Biochemist: The target is an NADH-quinone oxidoreductase from Rubrobacteraceae, possibly just one domain, and the binder is a 92-residue minibinder.

Target: MAVALPEGSLEERLERYLEGFRSRHGLEEARVEGNTVVLGVDPGSVPAVLSTARQSLGILHLSFITVVDRQGSFELTYELLDMRGARVRVKTVLQGEEPVIDTVTGIYPTANWHEREAYDMFGVAFRGHPDLRRVYMWQDHFDHHPLLKSFEISTKRTFEGLR

Starting binder: MSELERRIKEIAREVIGGQEEIYRLLLPAVDKAVEVIEESEDPVDLDRLYEALVESARKQAESIEDEGVVEEFVVSMVLDIAMTALIKLRNQ

Modelled complex:
């Protein structure tokens, strides 16, 4: 099968991605760490940064959204993956007890269920999400970290609550 | 074509922005996901789905440079597409 893969070595692609973000955005953090470009981003800029990733840099996959509750703030991480194992990690911090951020479902369609999961488990609201309702998740069958890591480690059925 | 198959393929095309070459890369795994989900009782057996996707993606990636990382991309992408479709169908 002939498939057009992203050009360049891992290191070359990571540097190209880093520069692509730096040249287009004011970033609080921007560095390469291992196989990952790590970006610290103001919450209001997240859609623009993800649009750069998708539309300018051709990074097609949003593999997960994670949330860490930090007592008065919520740290969100969007993990992106190119076709050849380069990663982009977009980190942002939402202040307050009722965290709100714009949806990115218009940029990465699979964000639909990731955002509903974050809403269900942590109460993060995503403005503009087309159907922001609880994904009914059984607590005894779902551990968000095992669910997000299921691609790397064989685990129990973590999606049973989605029947 | 079942409603599940139609919805999964619609989402797959949306996710890749109409890039037909990438759709063809995903299609065997997409078809396998449909097969496994339609054969499953409630709830869907996610371990079986994951294993089937790994097997399908590995076969697809054998002829591609960096086959291990392409396999990871295909599995992760198709699993997310399938989950998106299942959630949308559940909510109708």
């Amino acid at each position: 099968m002939a498939v057009a893969l992203p050009e360049g070595s891992l290191e070359e692609r990571l540097e190209r991605y880093l520069e692509g973000f730096r040249s287009r955005h004011g970033l609080e953090e921007a560095r390469v760490e291992g196989n990952t470009v790590v970006l610290g981003v103001d919450p209001g800029s997240v859609p623009a940064v993800l649009s750069t990733a998708r539309q300018s840099l051709g990074i097609l996959h949003l593999s997960f959204i994670t949330v860490v509750d930090r007592q008065g703030s919520f740290e969100l991480t969007y993990e992106l993956l190119d076709m050849r194992g380069a990663r982009v990690r977009v980190k942002t911090v939402l202040q307050g007890e009722e965290p709100v951020i714009d949806t990115v479902t218009g940029i990465y369609p699979t964000a639909n269920w990731h955002e509903r999961e974050a809403y269900d488990m942590f109460g993060v609201a995503f403005r503009g999400h087309p159907d922001l309702r609880r994904v009914y998740m059984w607590q005894d069958h779902f551990d968000h970290h095992p669910l997000l890591k299921s691609f790397e480690i064989s685990t129990k059925r973590t999606f049973e609550g989605l029947r | 074509m079942s409603e599940l198959e139609r919805r999964i393929k619609e989402i797959a095309r949306e996710v890749i922005g109409g890039q037909e070459e990438i759709y063809r890369l995903l299609l065997p795994a997409v078809d396998k996901a449909v097969e496994v989900i339609e054969e499953s009782e409630d709830p869907v057996d996610l371990d079986r789905l994951y294993e089937a996707l790994v097997e399908s993606a590995r076969k697809q990636a054998e002829s591609i440079e960096d086959e291990g990382v392409v396999e990871e991309f295909v599995v992760s992408m198709v699993l997310d597409i399938a989950m998106t479709a299942l959630i949308k169908l559940r909510n109708q």

Where is the site?

Structural biologist: It spans helices, strands and loops. The binder's fourth helix lies across target Leu60, His61, Met83 and Trp113, while its first meets Arg54 and Pro109. Every structure and outcome here is computed, not measured.

Biochemist: What does Lys88→Phe/Asn91→Tyr do to the binder?

Structural biologist: Lys88, in helix four, grazes target Asn112, and Asn91, just beyond, rests against Arg133. The design ranks about the same. In a shifted pose, Tyr91 hydrogen-bonds to target Arg133 and His141, while Phe88 finds no steady partner. Extra contacts need not bring a gain.

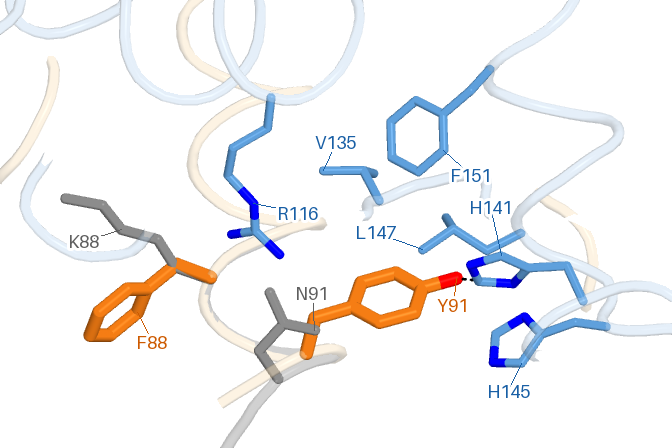
Lys88→Phe/Asn91→Tyr near target Arg116 and His141, with old side chains gray, new ones orange and target residues blue. Throughout, dashed lines are the polar contacts of just the one model drawn; the text counts only contacts that most of the models share.

Biochemist: And Pro43→Glu?

Structural biologist: This loop proline has no stable target contact. Predicted affinity is essentially unchanged. The glutamate only brushes target His145, probably too lightly to matter.

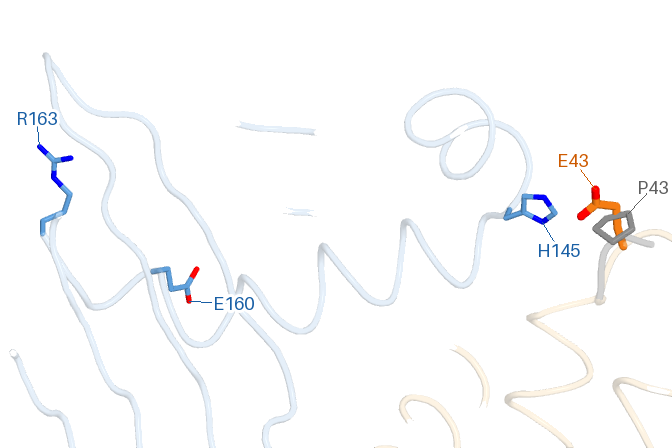
Pro43→Glu with target His145, Glu160 and Arg163.

Biochemist: What about Ile16→Ala in helix one?

Structural biologist: Ile16 just reaches target Arg54. The ranking holds level. Alanine keeps that faint contact despite a shift in pose, so the larger side chain seems dispensable.

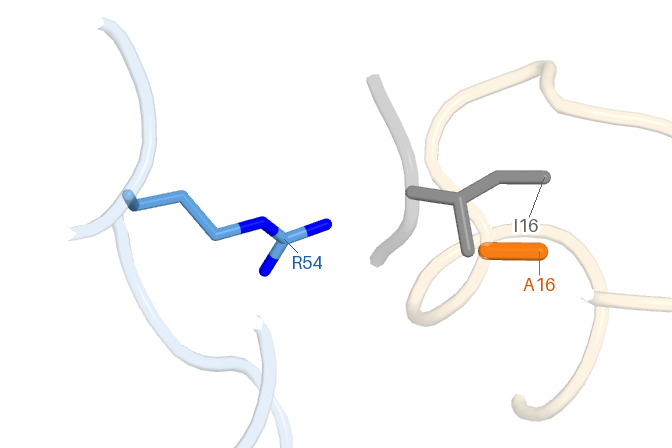
Ile16→Ala beside target Arg54.

Biochemist: How does Leu25→Phe/Phe73→Leu fare?

Structural biologist: Leu25, in helix two, contacts target Met1 and Val3; Phe73, in helix four, lies against Leu60, His61, Asp82 and Met83. Predicted affinity is far lower, and the binder cannot be placed reliably. Leucine may underfill the ring's broad seat, but added bulk at 25 could also be responsible.

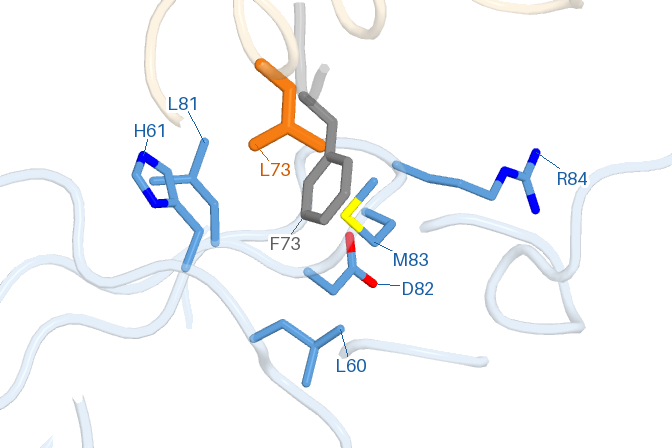
Phe73→Leu among target Leu60, His61, Asp82 and Met83.

Biochemist: And Met77→Leu/Ile81→Leu, both in helix four?

Structural biologist: Met77 sits against target Leu60 and His61, and Ile81 skims Thr110. The design ranks alongside the running best, still the starting binder. Leu77 keeps contact with His61, adding a backbone hydrogen bond, and Leu81 still skims Thr110. Similar hydrophobic side chains appear acceptable here.

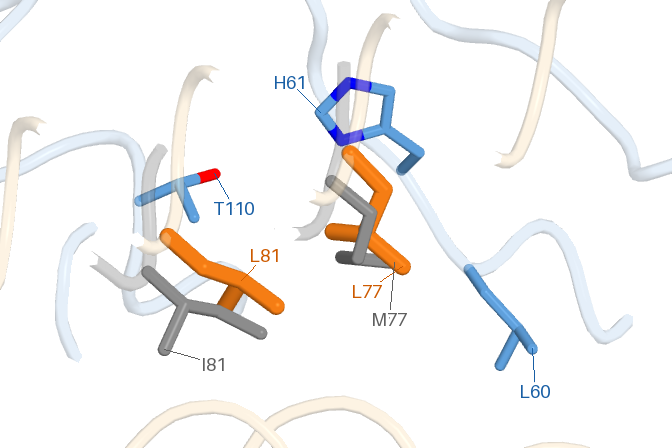
Met77→Leu/Ile81→Leu with target Leu60, His61 and Thr110.

Biochemist: What happens with Gln19→Leu/Arg90→Glu?

Structural biologist: Both are loop residues with marginal contacts, Gln19 to target Leu60 and Arg90 to Tyr136. Predicted affinity is higher, making this the running best. Leu19 nestles against Leu60, and Glu90 forms a salt bridge with target Arg116. The pose shifts, letting binder Val70 hydrogen-bond to target Met83, backbone to backbone. Hydrophobic packing and charge pairing could each contribute.

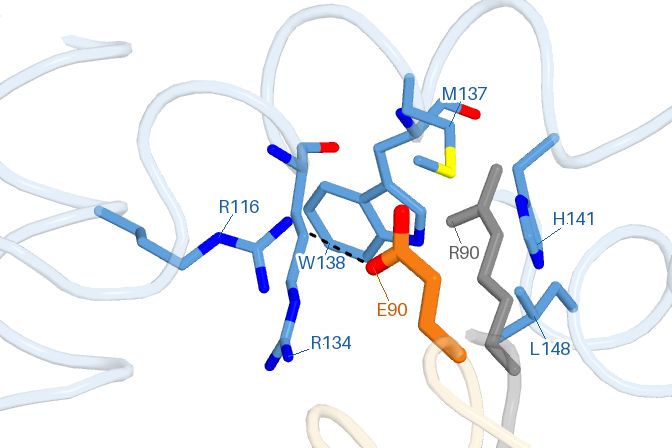
Arg90→Glu near target Arg116, Met137 and Trp138.

Biochemist: Building on that, Val15→Ser/Val69→Asp?

Structural biologist: Val15, in helix one, contacts target Pro109 and Thr110 and makes a backbone hydrogen bond with Arg54; loop residue Val69 grazes Leu5 and Met83. The ranking hardly moves. Ser15 keeps only the hydrogen bond, and Asp69 meets target Arg84. Binder Val70 loses its contacts as the pose shifts, while Glu21 and Ile22 gain some, perhaps an even trade.

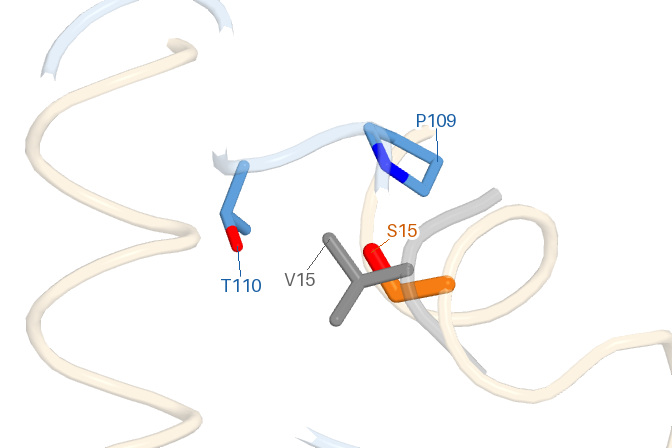
Val15→Ser beside target Pro109 and Thr110.

Biochemist: And Leu19→Met/Leu89→Tyr?

Structural biologist: Leu19 leans on target Leu60, whereas Leu89, in helix four, has no regular partner. Predicted affinity stays similar. Methionine covers Leu60 too, and tyrosine remains unengaged, suggesting that either hydrophobic residue serves at 19.

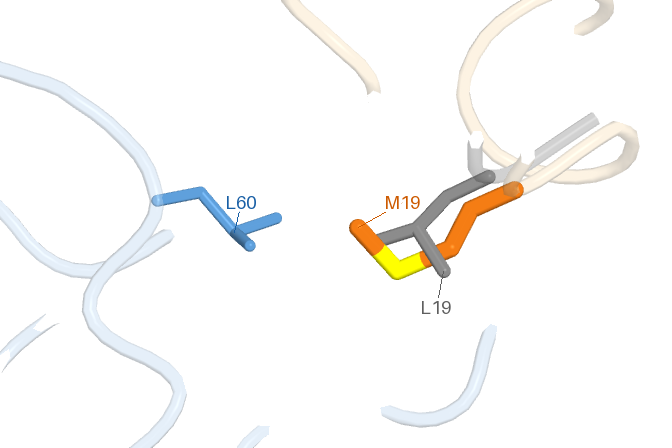
Leu19→Met against target Leu60.

Biochemist: What does Val15→Ser do alone?

Structural biologist: The valine again has its contacts with target Pro109, Thr110 and Arg54. This design ranks about level with the running best, so it is not kept. Serine retains the Arg54 bond but not the packing. The pose shifts, exchanging binder Val70's contacts for others, including a salt bridge from Asp66 to target Arg84, which may compensate.

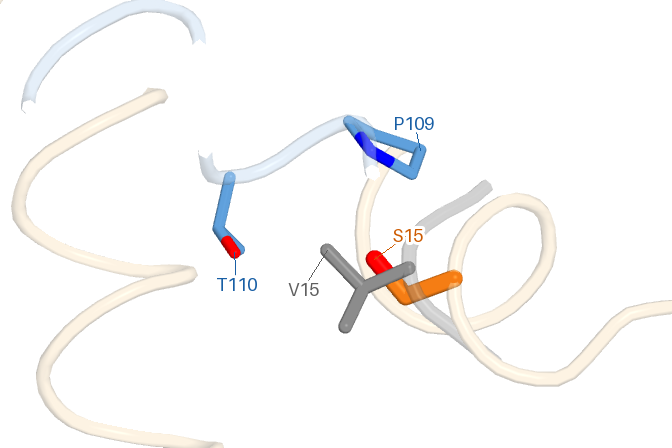
Val15→Ser with target Pro109 and Thr110.

Biochemist: How about Glu67→Met/Met77→Gln?

Structural biologist: Glu67, in helix three, brushes target Leu5, and Met77 covers Leu60 and His61. The design ranks far lower, with no dependable binding pose. Since leucine is tolerated at 77, a polar amide may be unwelcome on this hydrophobic patch, though the change at 67 cannot be excluded.

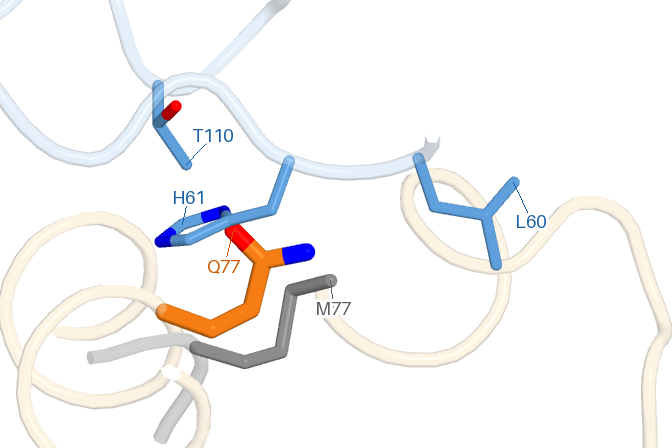
Met77→Gln, overlaid on the earlier pose, with target Leu60, His61 and Thr110.

Biochemist: And Pro43→Glu/Glu90→Arg?

Structural biologist: Pro43 has no lasting contact, while Glu90 pairs with target Arg116. Predicted affinity is lower. Glu43 stays unengaged, Arg90 hydrogen-bonds to target His141 instead, and a shifted pose costs binder Val70 its contacts. Pro43→Glu alone is neutral in the starting binder, so the lost salt bridge is the likelier cause.

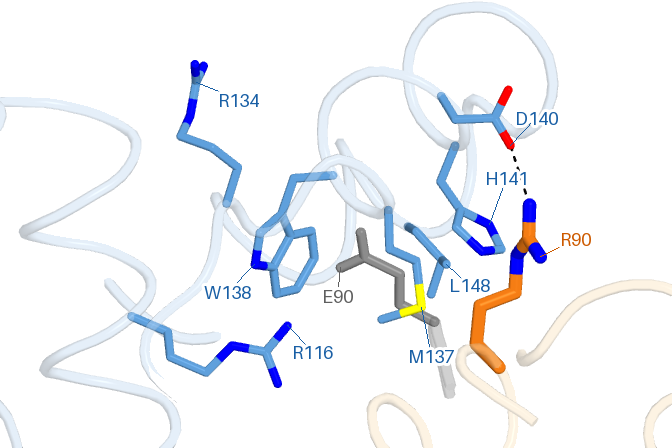
Glu90→Arg near target Arg116 and His141.

Biochemist: What comes of Glu21→Phe/Pro43→Asn?

Structural biologist: Glu21, in helix two, lightly touches target Val3, and Pro43 is again free. This one ranks lower. The pose shifts, and neither new residue finds a steady partner; the contacts do not explain the drop.

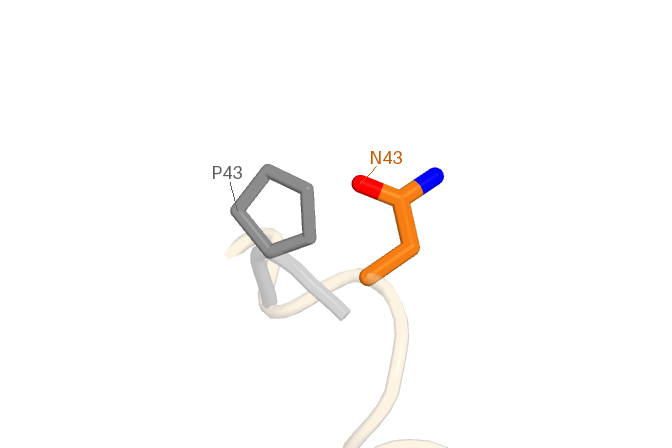
Pro43→Asn, with no target residue close enough to draw.

Biochemist: And Glu14→Leu in helix one?

Structural biologist: Glu14 rests on target Pro109. Predicted affinity is much lower. Leucine still rests there, but elsewhere binder Ser76 loses a backbone hydrogen bond with target His61, and Ile87 its packing against Arg116. The local contact offers no explanation, though the glutamate's charge may help position the binder.

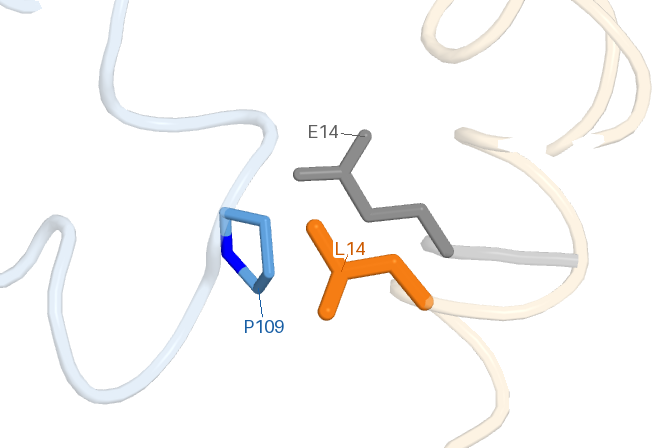
Glu14→Leu against target Pro109.

Biochemist: What about Leu46→Pro/Val70→Thr?

Structural biologist: Leu46, in helix three, contacts target Phe151. Val70, in a loop, has its backbone bond to Met83 and lies against Arg84 and Gly85. The design ranks higher and becomes the running best. Pro46 sits against target Trp138, Thr70 keeps the Met83 and Arg84 contacts, and binder Glu14 gains a backbone hydrogen bond with Arg54. Proline often packs well on aromatic rings, but neither change can be credited separately.

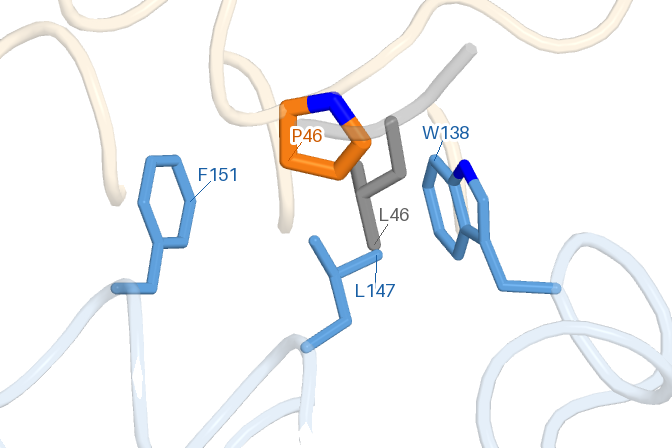
Leu46→Pro with target Trp138, Leu147 and Phe151.

Biochemist: From there, Glu90→Arg/Asn91→Ser?

Structural biologist: Glu90 now forms salt bridges with target Arg116 and Arg133 and hydrogen-bonds to the Met137 backbone; Asn91 grazes Arg133. Lower predicted affinity follows. Both replacements make only glancing contacts, and the salt bridges disappear. Arginine probably suits this positive patch poorly, although it is again one of two changes.

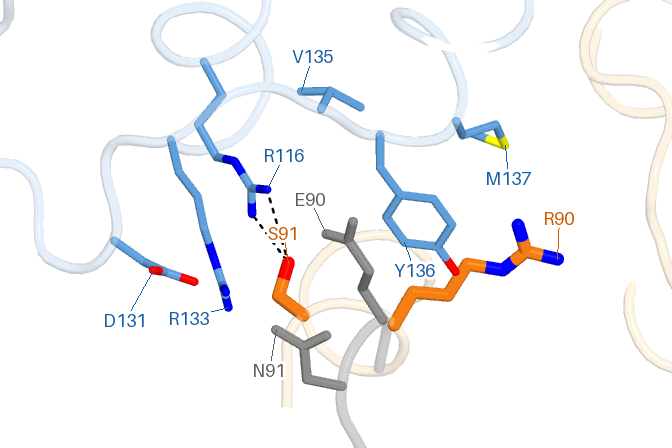
Glu90→Arg/Asn91→Ser near target Arg116, Arg133 and Met137.

Biochemist: And Ser76→Asp in helix four?

Structural biologist: Ser76 hydrogen-bonds to target His61, including through backbone. The design ranks lower. Aspartate still touches His61 but bonds to target Ser63 instead, and the shifted pose loosens helix one's hold on Arg54 and Pro109. The larger, charged side chain seems to fit less well.

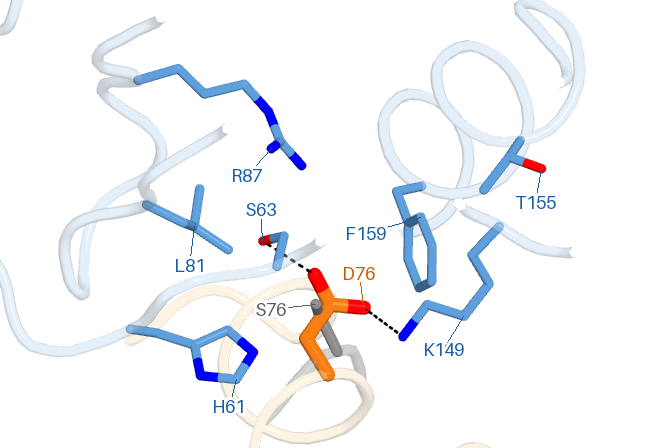
Ser76→Asp with target His61, Ser63 and Arg87.

Biochemist: What does Val15→Ser do in this background?

Structural biologist: Val15 contacts target Pro109 and keeps its backbone bond with Arg54. Here predicted affinity is higher, and the change is kept. Serine preserves that bond, while binder Val75 gains packing against target Leu162 and Ile87 a backbone hydrogen bond with Arg116. The same change is neutral before Leu46→Pro/Val70→Thr, so the benefit appears indirect and dependent on context.

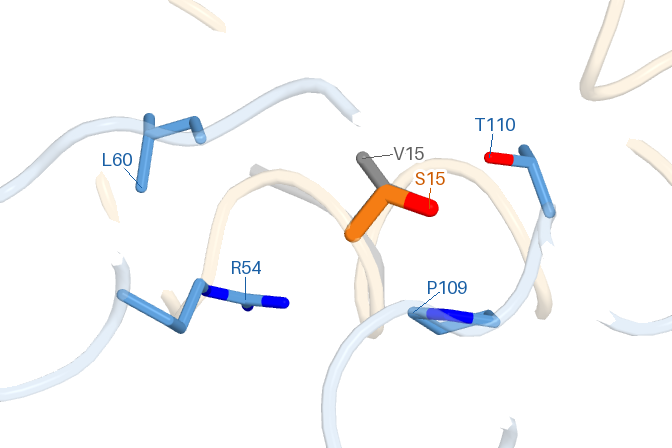
Val15→Ser with target Arg54, Leu60, Pro109 and Thr110.

Biochemist: Which design is best overall?

Structural biologist: That last one, carrying Val15→Ser/Gln19→Leu/Leu46→Pro/Val70→Thr/Arg90→Glu. It ranks far higher than the start, and its interface is confidently predicted.

Final binder: MSELERRIKEIARESIGGLEEIYRLLLPAVDKAVEVIEESEDPVDPDRLYEALVESARKQAESIEDEGVTEEFVVSMVLDIAMTALIKLENQ

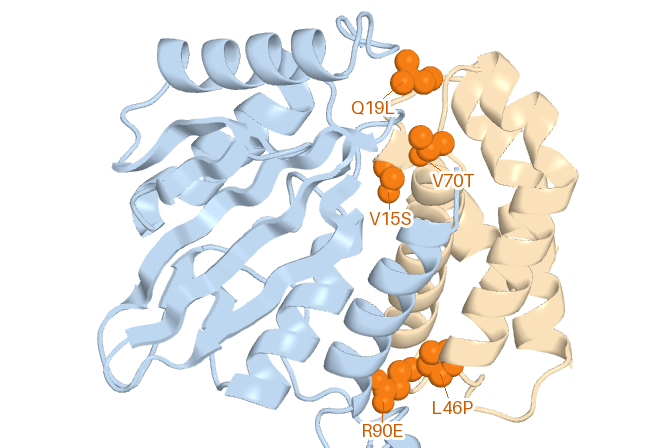
The final complex, with the target pale blue, the binder pale orange and side chains that differ from the start as orange spheres.

Biochemist: So what does this target want from a binder?

Structural biologist: The predictions favor an interface built on helix four. Binder Phe73 and a hydrophobic residue at 77 cover target Leu60 and His61, with a small serine at 76 bonding to His61. Though never varied, binder Asp80 bonds to target His61 and His114, Glu72 pairs with Arg87, and Met83 and Ile87 pack against Trp113 and Trp138.

Around that core, they favor glutamate at 90 for target Arg116 and Arg133, glutamate at 14 beside Pro109, and leucine or methionine at 19. Proline at 46, against target Trp138, is favored together with threonine at 70, whose backbone bonds to target Met83; with those present, serine is preferred at 15.

They argue against leucine at 14 and aspartate at 76. Paired changes also suggest, less firmly, avoiding arginine at 90, a smaller residue at 73, a polar one at 77, and Glu21→Phe/Pro43→Asn.